# Nanobody mutations against a putative quinol monooxygenase from Campylobacter concisus

Target, the putative quinol monooxygenase (possibly a single domain of it): MTNLSLKAKSDAKFEKIIKKYMQKSVDDAAFAQFAFSQKEAPNKWILVEIYKDEASFESYRHSENYKAYAKERAGLIDEFDGFALKNETSFSKVKF

Starting nanobody, numbered sequentially like the target: QVQLQESGGGLVQAGGSLRLSCATSTHLFFIARMAWFRQAPGKEREFVAVLNLLRGTTDYANSVKNRFTISRDNAKNTVYLQMNSLKPEDTAVYYCAASSKVRDRMTPEDAKNWGQGTQVTVSS

Predicted structure:
Amino acid sequence: MTNLSLKAKSDAKFEKIIKKYMQKSVDDAAFAQFAFSQKEAPNKWILVEIYKDEASFESYRHSENYKAYAKERAGLIDEFDGFALKNETSFSKVKF
Amino acid sequence: QVQLQESGGGLVQAGGSLRLSCATSTHLFFIARMAWFRQAPGKEREFVAVLNLLRGTTDYANSVKNRFTISRDNAKNTVYLQMNSLKPEDTAVYYCAASSKVRDRMTPEDAKNWGQGTQVTVSS
Repeated sequence: MTNLSLKAKSDAKFEKIIKKYMQKSVDDAAFAQFAFSQKEAPNKWILVEIYKDEASFESYRHSENYKAYAKERAGLIDEFDGFALKNETSFSKVKF
Repeated sequence: QVQLQESGGGLVQAGGSLRLSCATSTHLFFIARMAWFRQAPGKEREFVAVLNLLRGTTDYANSVKNRFTISRDNAKNTVYLQMNSLKPEDTAVYYCAASSKVRDRMTPEDAKNWGQGTQVTVSS
């Protein structure tokens, strides 16, 4: 899970970058990826990336797709952090 | 909390070299910037070098430019400071710092996490 605060007036450009890169990431490495912005703060985003295992995550973070994505988004970010989460329990209407 | 552990400090003669290491408890993927600061006795903690992990760019204090190099090893989740042509003025405790803020200049107030420090002593 990562938290991002974007520079002013960067949300539309960041959304375009996300749409450009996230489908291929899911096709190649990630099990699922979600991108959320805060309704009242459209420059504040949360990305949730789900991988089958550590090897899939390591493959993604070293991929050319990730490197291109990371380079393209870097100029739009004011604040960035995150952490790894272990899925202890999950329930959904749609199977993951 | 991200935990940072410095190593590689010691005693060295002027003109010598040392490499400091900063191991992190998390993937560098989750960190925006890693920096080195130093503190000599009776002085304020001062900026030495910063690595922007999002852009891959670096910056250095003028006093260490062309002598010090900051780098990373993503597989080991470790950041390094290569220190060459060491001078007695480089004697200090060296601190590793992590930040979530993405800026051109790094100040101590930007640091979210600090290591415990490693002593570097340069004898004349």

All structures and binding effects described here were computed, and none was measured.

## CDR1 and CDR3 along the target's strands

Step 1, F29→W + F30→Y + V102→F, came out far behind the starting design in the prediction. In the starting binder, F29 lay against the target's F57 and Y66, F30 against its T2 and G82–A84, and V102 against its I77 and D78. The mutant could not be placed reliably. Every mutation added bulk, so crowding was possible, but no single one could be blamed.

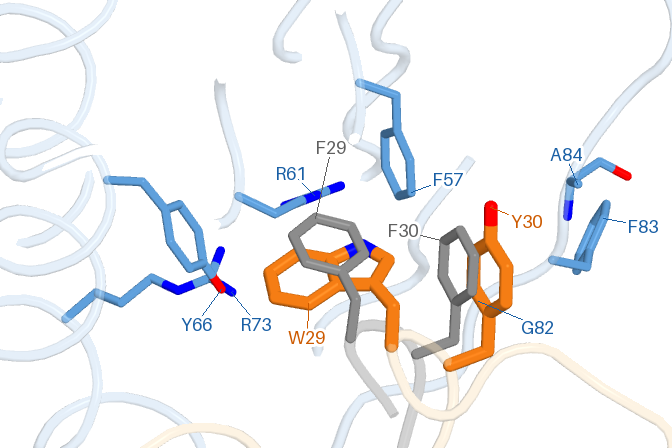
F30→Y and F29→W near the target's F57, Y66 and F83, with old side chains in gray, new ones in orange and target residues in blue. Each close-up shows one of several predicted models, with close polar atoms joined by dashes; the text follows the consensus of the predictions, so the two can differ.

In step 2, F30→I + S100→L + V102→Q was predicted to weaken binding greatly, and its position on the target was uncertain. The binder's S100 and V102 had made backbone hydrogen bonds to the target's F80 and D78, as neighbouring strands do. Side-chain changes need not break such bonds, but leucine could not replace serine's hydrogen bond to the target's E79, and glutamine may have suited its nonpolar I77 poorly.

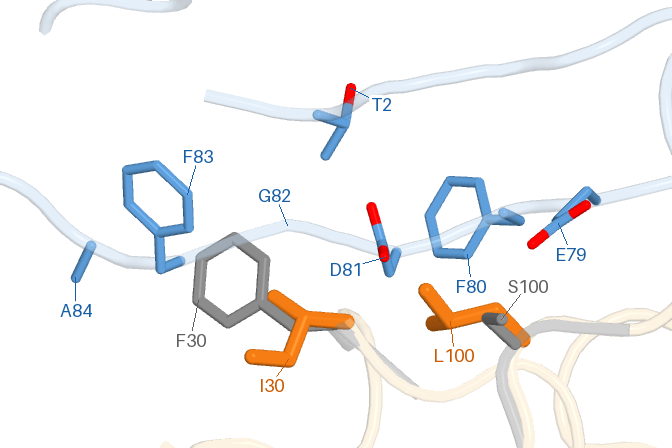
F30→I and S100→L, overlaid on the earlier pose beside the target's E79–A84.

F30→L + A32→L + K112→E, step 3, fell far behind in the prediction and yielded no dependable complex. The binder's small A32 had rested on the target's F80, where leucine may not have fitted. K112 had formed a salt bridge with the target's D81, a partner that glutamate would be expected to repel.

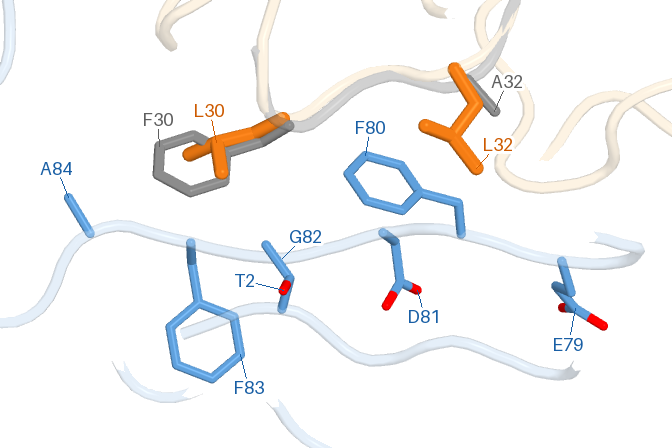
F30→L and A32→L, overlaid on the earlier pose near the target's F80 and F83.

Step 4, I31→V, left predicted binding about unchanged and was not kept. Both side chains only grazed the target's F80, so removing one carbon probably cost little.

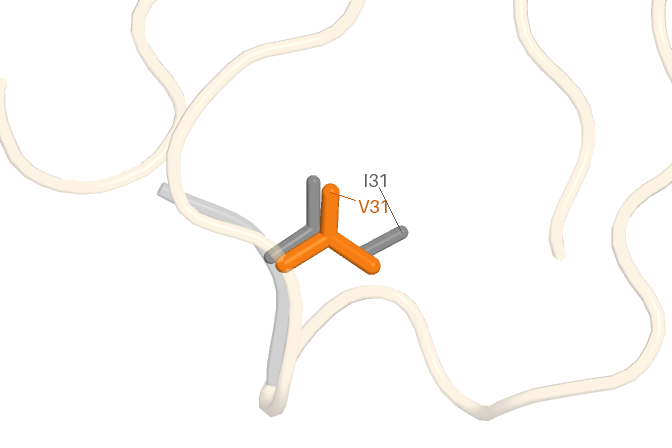
I31→V, with no target residue close enough to be drawn.

With F30→I + A32→L + L54→W in step 5, the prediction put the design far behind. The binder's L54 had touched the target's I77 and F80. No trustworthy pose emerged, but enlarging both A32 and L54 may have overfilled the space around that F80.

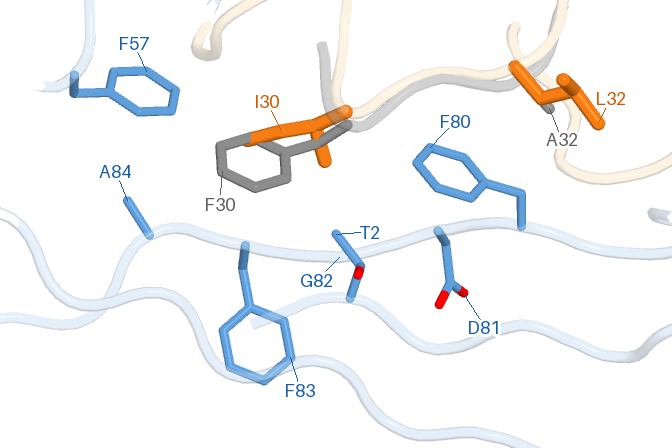
F30→I and A32→L, overlaid on the earlier pose near the target's F57, F80 and F83.

Step 6 combined F30→D + R33→A + R55→G and was predicted to weaken binding sharply, again without a settled pose. The binder's R33 had no steady contact to lose, whereas R55 had touched the target's A74. Replacing the F30 ring with a charge beside the target's F83 and A84 was a plausible, untested cause. The starting design remained the running best.

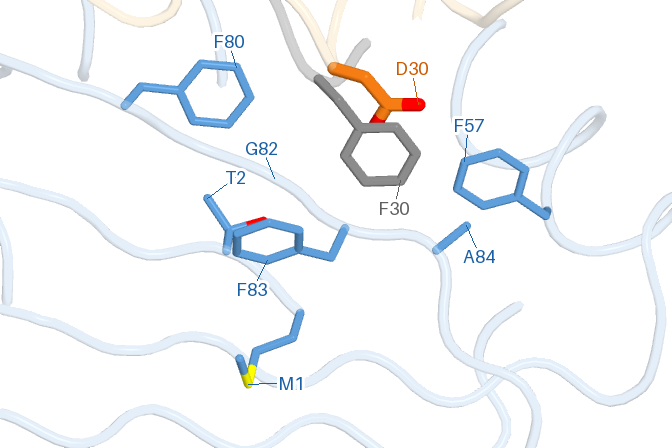
F30→D near the target's T2, G82, F83 and A84.

## CDR2 and CDR1 beside the target's loop and helices

R55→E, step 7, came out ahead in the prediction and became the running best. Arginine had placed a positive charge near the target's K7. Glutamate removed that pairing, kept the contact with the target's A74 and hydrogen-bonded to the backbone of its G75. Elsewhere, the binder's R103 gained a salt bridge to the target's D78 and V102 reached its E79, while H27 lost contact with its R61. Relief of repulsion and the new polar contacts probably explained the gain.

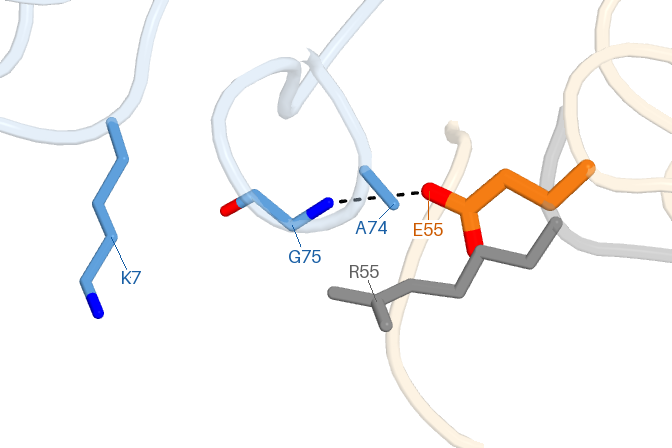
R55→E beside the target's K7, A74 and G75.

Step 8, H27→F, was predicted to weaken binding and was dropped. Phenylalanine kept histidine's contact with the target's F57 and added its R61. However, the binder's F30 lost the target's T2, and V102 lost its E79, suggesting that the local gain came with a less favorable fit elsewhere.

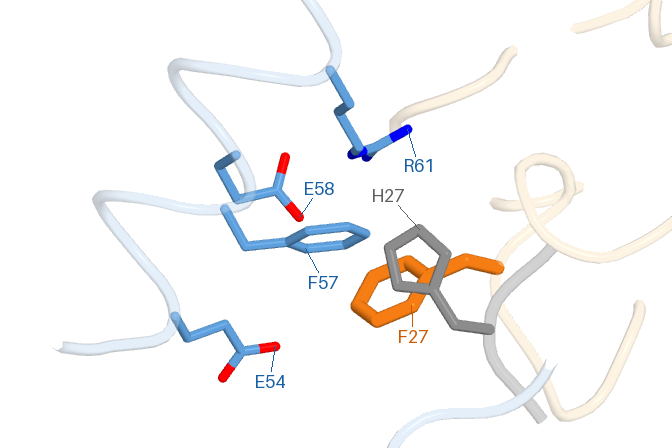
H27→F near the target's E54, F57, E58 and R61.

In step 9, L54→Q came out behind in the prediction. Glutamine stayed against the target's F80, as leucine had, and added a hydrogen bond to its R73. The binder's F30 exchanged the target's T2 for F57. These contacts did not clearly explain the setback.

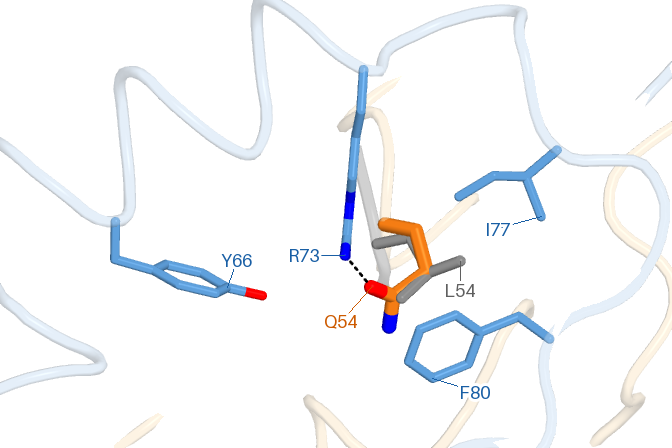
L54→Q near the target's R73, I77 and F80.

The prediction for step 10, F29→Y + L53→F + L54→A + K112→H, also trailed the running best. The binder's Y29 kept the target's F57, gave up R61, reached Y60 and Y66, and hydrogen-bonded to E49. Binder position 53 stayed off the interface, A54 still touched the target's F80, and S100 regained a hydrogen bond to its E79. H112 lacked the salt bridge to the target's D81, a loss that may have outweighed the additions.

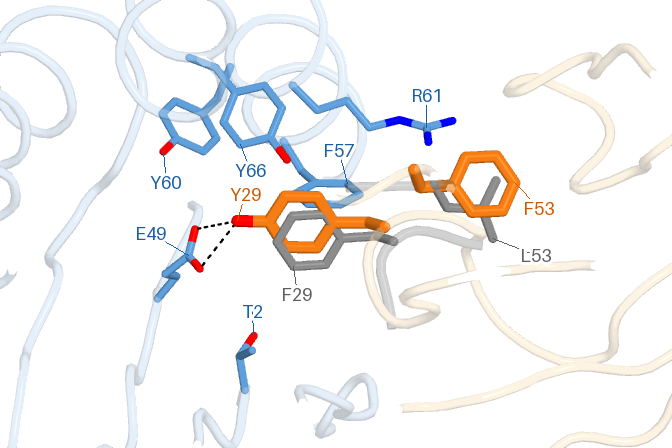
F29→Y and L53→F, with the target's E49, F57, Y60 and Y66.

F29→W alone, step 11, made no appreciable difference to predicted binding. The larger ring added the target's Y66 to existing contacts with F57 and R61, while the binder's F30 traded the target's T2 for F57. Tryptophan evidently fitted, but the R55→E design stayed the running best.

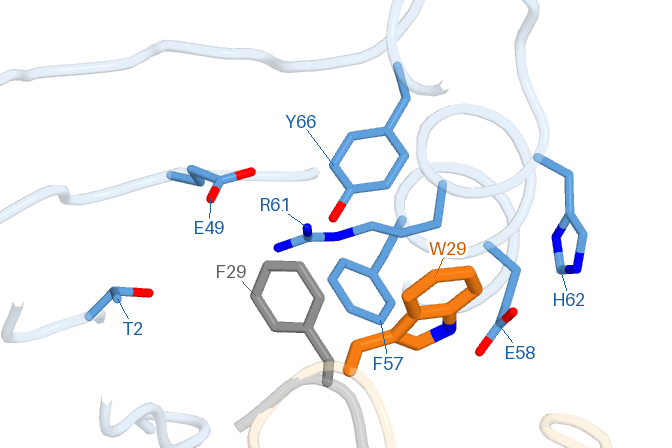
F29→W among the target's F57, R61, H62 and Y66.

## CDR1 and the other loops across the helix and strand surfaces

Step 12, H27→F + F29→W + F30→L + S100→I, was predicted to strengthen binding, and all four mutations were carried forward. The binder's F27 touched the target's E54 and A84 as well as F57. W29 spread over the target's F57, R61, H62 and Y66 and hydrogen-bonded to its E58. L30 lost the target's T2 but retained G82–A84, including a backbone hydrogen bond to G82. I100 kept its own backbone bond to the target's F80 and added packing against F80 and D81.

Neither aromatic mutation had helped alone. The smaller L30 may have let both rings settle, or I100 may have supplied much of the gain; the step did not separate these possibilities.

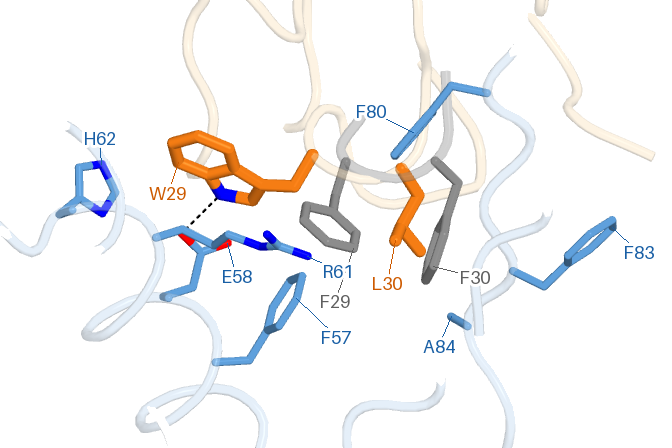
F30→L and F29→W near the target's F57, E58, H62 and F83.

L30→H + L54→M + K112→Y, step 13, dropped far behind the new running best in the prediction. The binder's H30 preserved leucine's contacts, though with a more polar side chain. M54 touched the target's I77 and F80 but lacked the backbone hydrogen bond that L54 had by then made to its R73. Y112 lost the salt bridge to the target's D81, and E55 left its A74. Several losses may have added up.

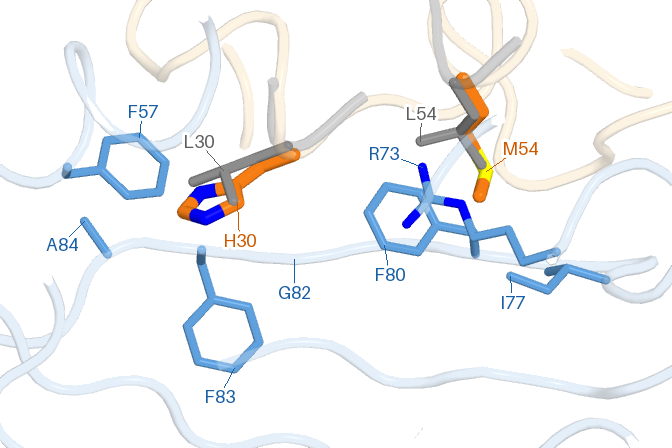
L30→H and L54→M near the target's R73, I77, F80 and F83.

In step 14, W29→L + I100→N + R103→N was predicted to weaken binding. The binder's L29 kept the target's F57 and R61 but lost E58, H62 and Y66. N100 retained the backbone bond to the target's F80 without packing against it, and N103 lost both the target's G75 and the salt bridge to its D78. Each mutation removed contacts, so any could have contributed.

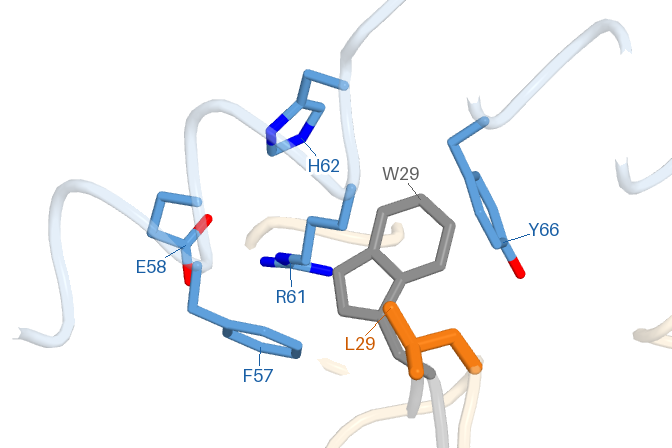
W29→L facing the target's F57, E58, R61, H62 and Y66.

Step 15, L30→Y + E55→T + I100→N + V102→H, came out far behind in the prediction, with no reliable binding arrangement. It removed the glutamate that had bonded to the target's G75 and put more polar groups at three aliphatic binder positions along the target's I77–A84 stretch. Poorer nonpolar packing was one possible explanation.

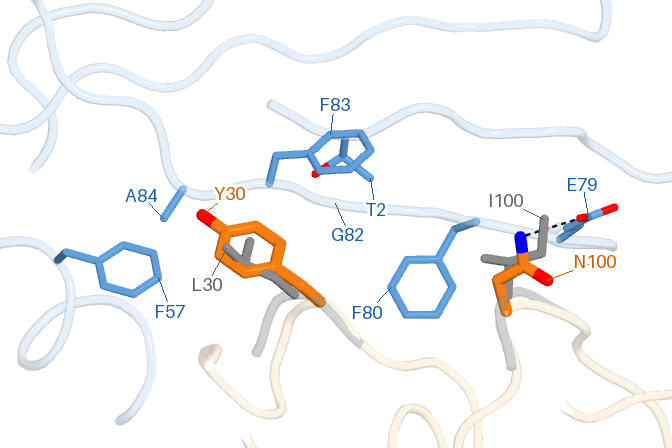
L30→Y and I100→N near the target's E79, F80, G82 and F83.

Predicted binding weakened in step 16, T26→M + F27→Y + L30→Q + K112→A. Binder position 26 remained marginal, and Y27 only brushed the target's E54. Q30 added a hydrogen bond to the target's G82 backbone but lost F83 and A84, while A112 could not bridge to its D81. The binder's W29 gained the target's G82 and A84 at the expense of E58, H62 and Y66. The extra hydrogen bond apparently did not compensate, and the step 12 design remained the running best.

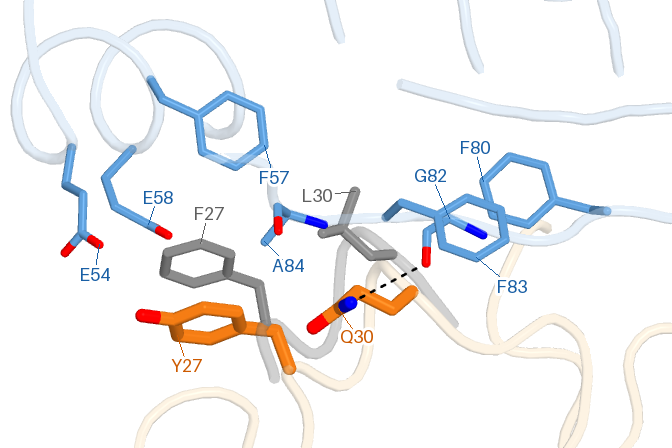
L30→Q and F27→Y near the target's E54, F57, G82 and F83.

## CDR2 beside the target's R73 and F80

Step 17 applied L54→Q to this design, came out about level in the prediction and was not kept. Glutamine maintained contact with the target's F80 and hydrogen-bonded to its R73, which leucine's backbone had already done. The binder's I100 shifted its packing from the target's F80 to E79, and R103 approached its like-charged K7. The contrast with step 9 suggested that the effect depended on the surrounding binder residues.

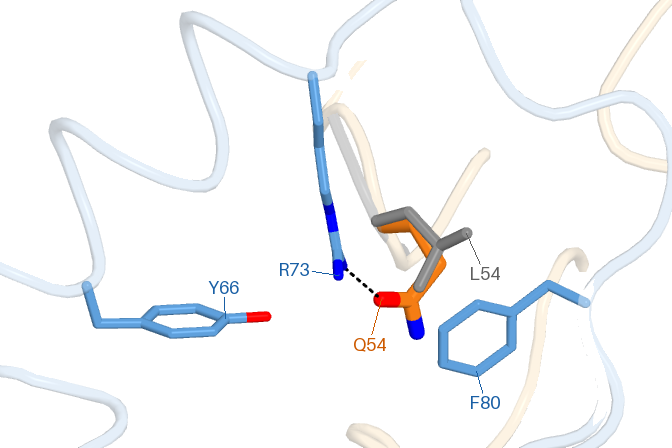
L54→Q beside the target's Y66, R73 and F80.

R33→S + L54→Q + K112→R, step 18, was predicted to strengthen binding and became the running best. The binder's Q54 and I100 behaved as in step 17, and R112 preserved the salt bridge to the target's D81. Position 33 had no steady contact before or after. Because L54→Q alone had been neutral, the gain probably required one or both other mutations. Arginine may have paired better with the aspartate, but the contacts did not establish this.

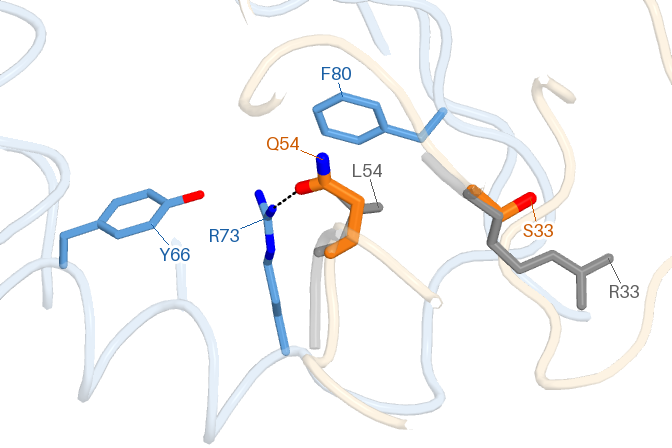
L54→Q and R33→S, with the target's Y66, R73 and F80.

## The interface as a whole

The best design overall, from step 18, was: QVQLQESGGGLVQAGGSLRLSCATSTFLWLIASMAWFRQAPGKEREFVAVLNLQEGTTDYANSVKNRFTISRDNAKNTVYLQMNSLKPEDTAVYYCAASIKVRDRMTPEDARNWGQGTQVTVSS

It carried H27→F + F29→W + F30→L + R33→S + L54→Q + R55→E + S100→I + K112→R. It came out far ahead of the starting design in the prediction, with moderate confidence in the modelled interface.

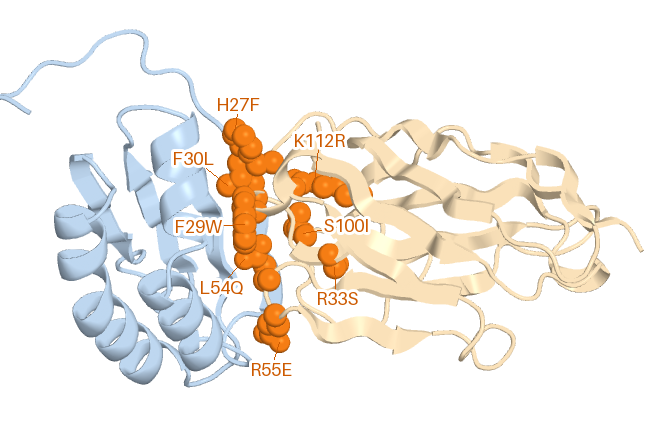
The final complex, with the target in pale blue, the binder in pale orange and the mutated side chains as orange spheres.

Along the target's D78–G82 strand, the predictions favored backbone pairing through binder positions 30, 100 and 102, which ended as aliphatic leucine, isoleucine and valine, with a small alanine at 32 against the target's F80. On the helical surface around the target's F57, they favored aromatic F27 and W29, although these gained only in combination with L30 and I100.

The predictions also favored complementary charge. Glutamate in place of arginine at binder position 55, near the target's K7 and G75, was the only single mutation to come out ahead. Lysine or arginine at 112 paired with the target's D81. At 54, leucine or glutamine could contact the target's F80, with the choice depending on context.

The predictions argued against a positive charge near the target's K7. More tentatively, because these changes always came with others, they disfavored losing the positive charge at binder position 112, enlarging A32 or V102, and placing polar side chains at 30.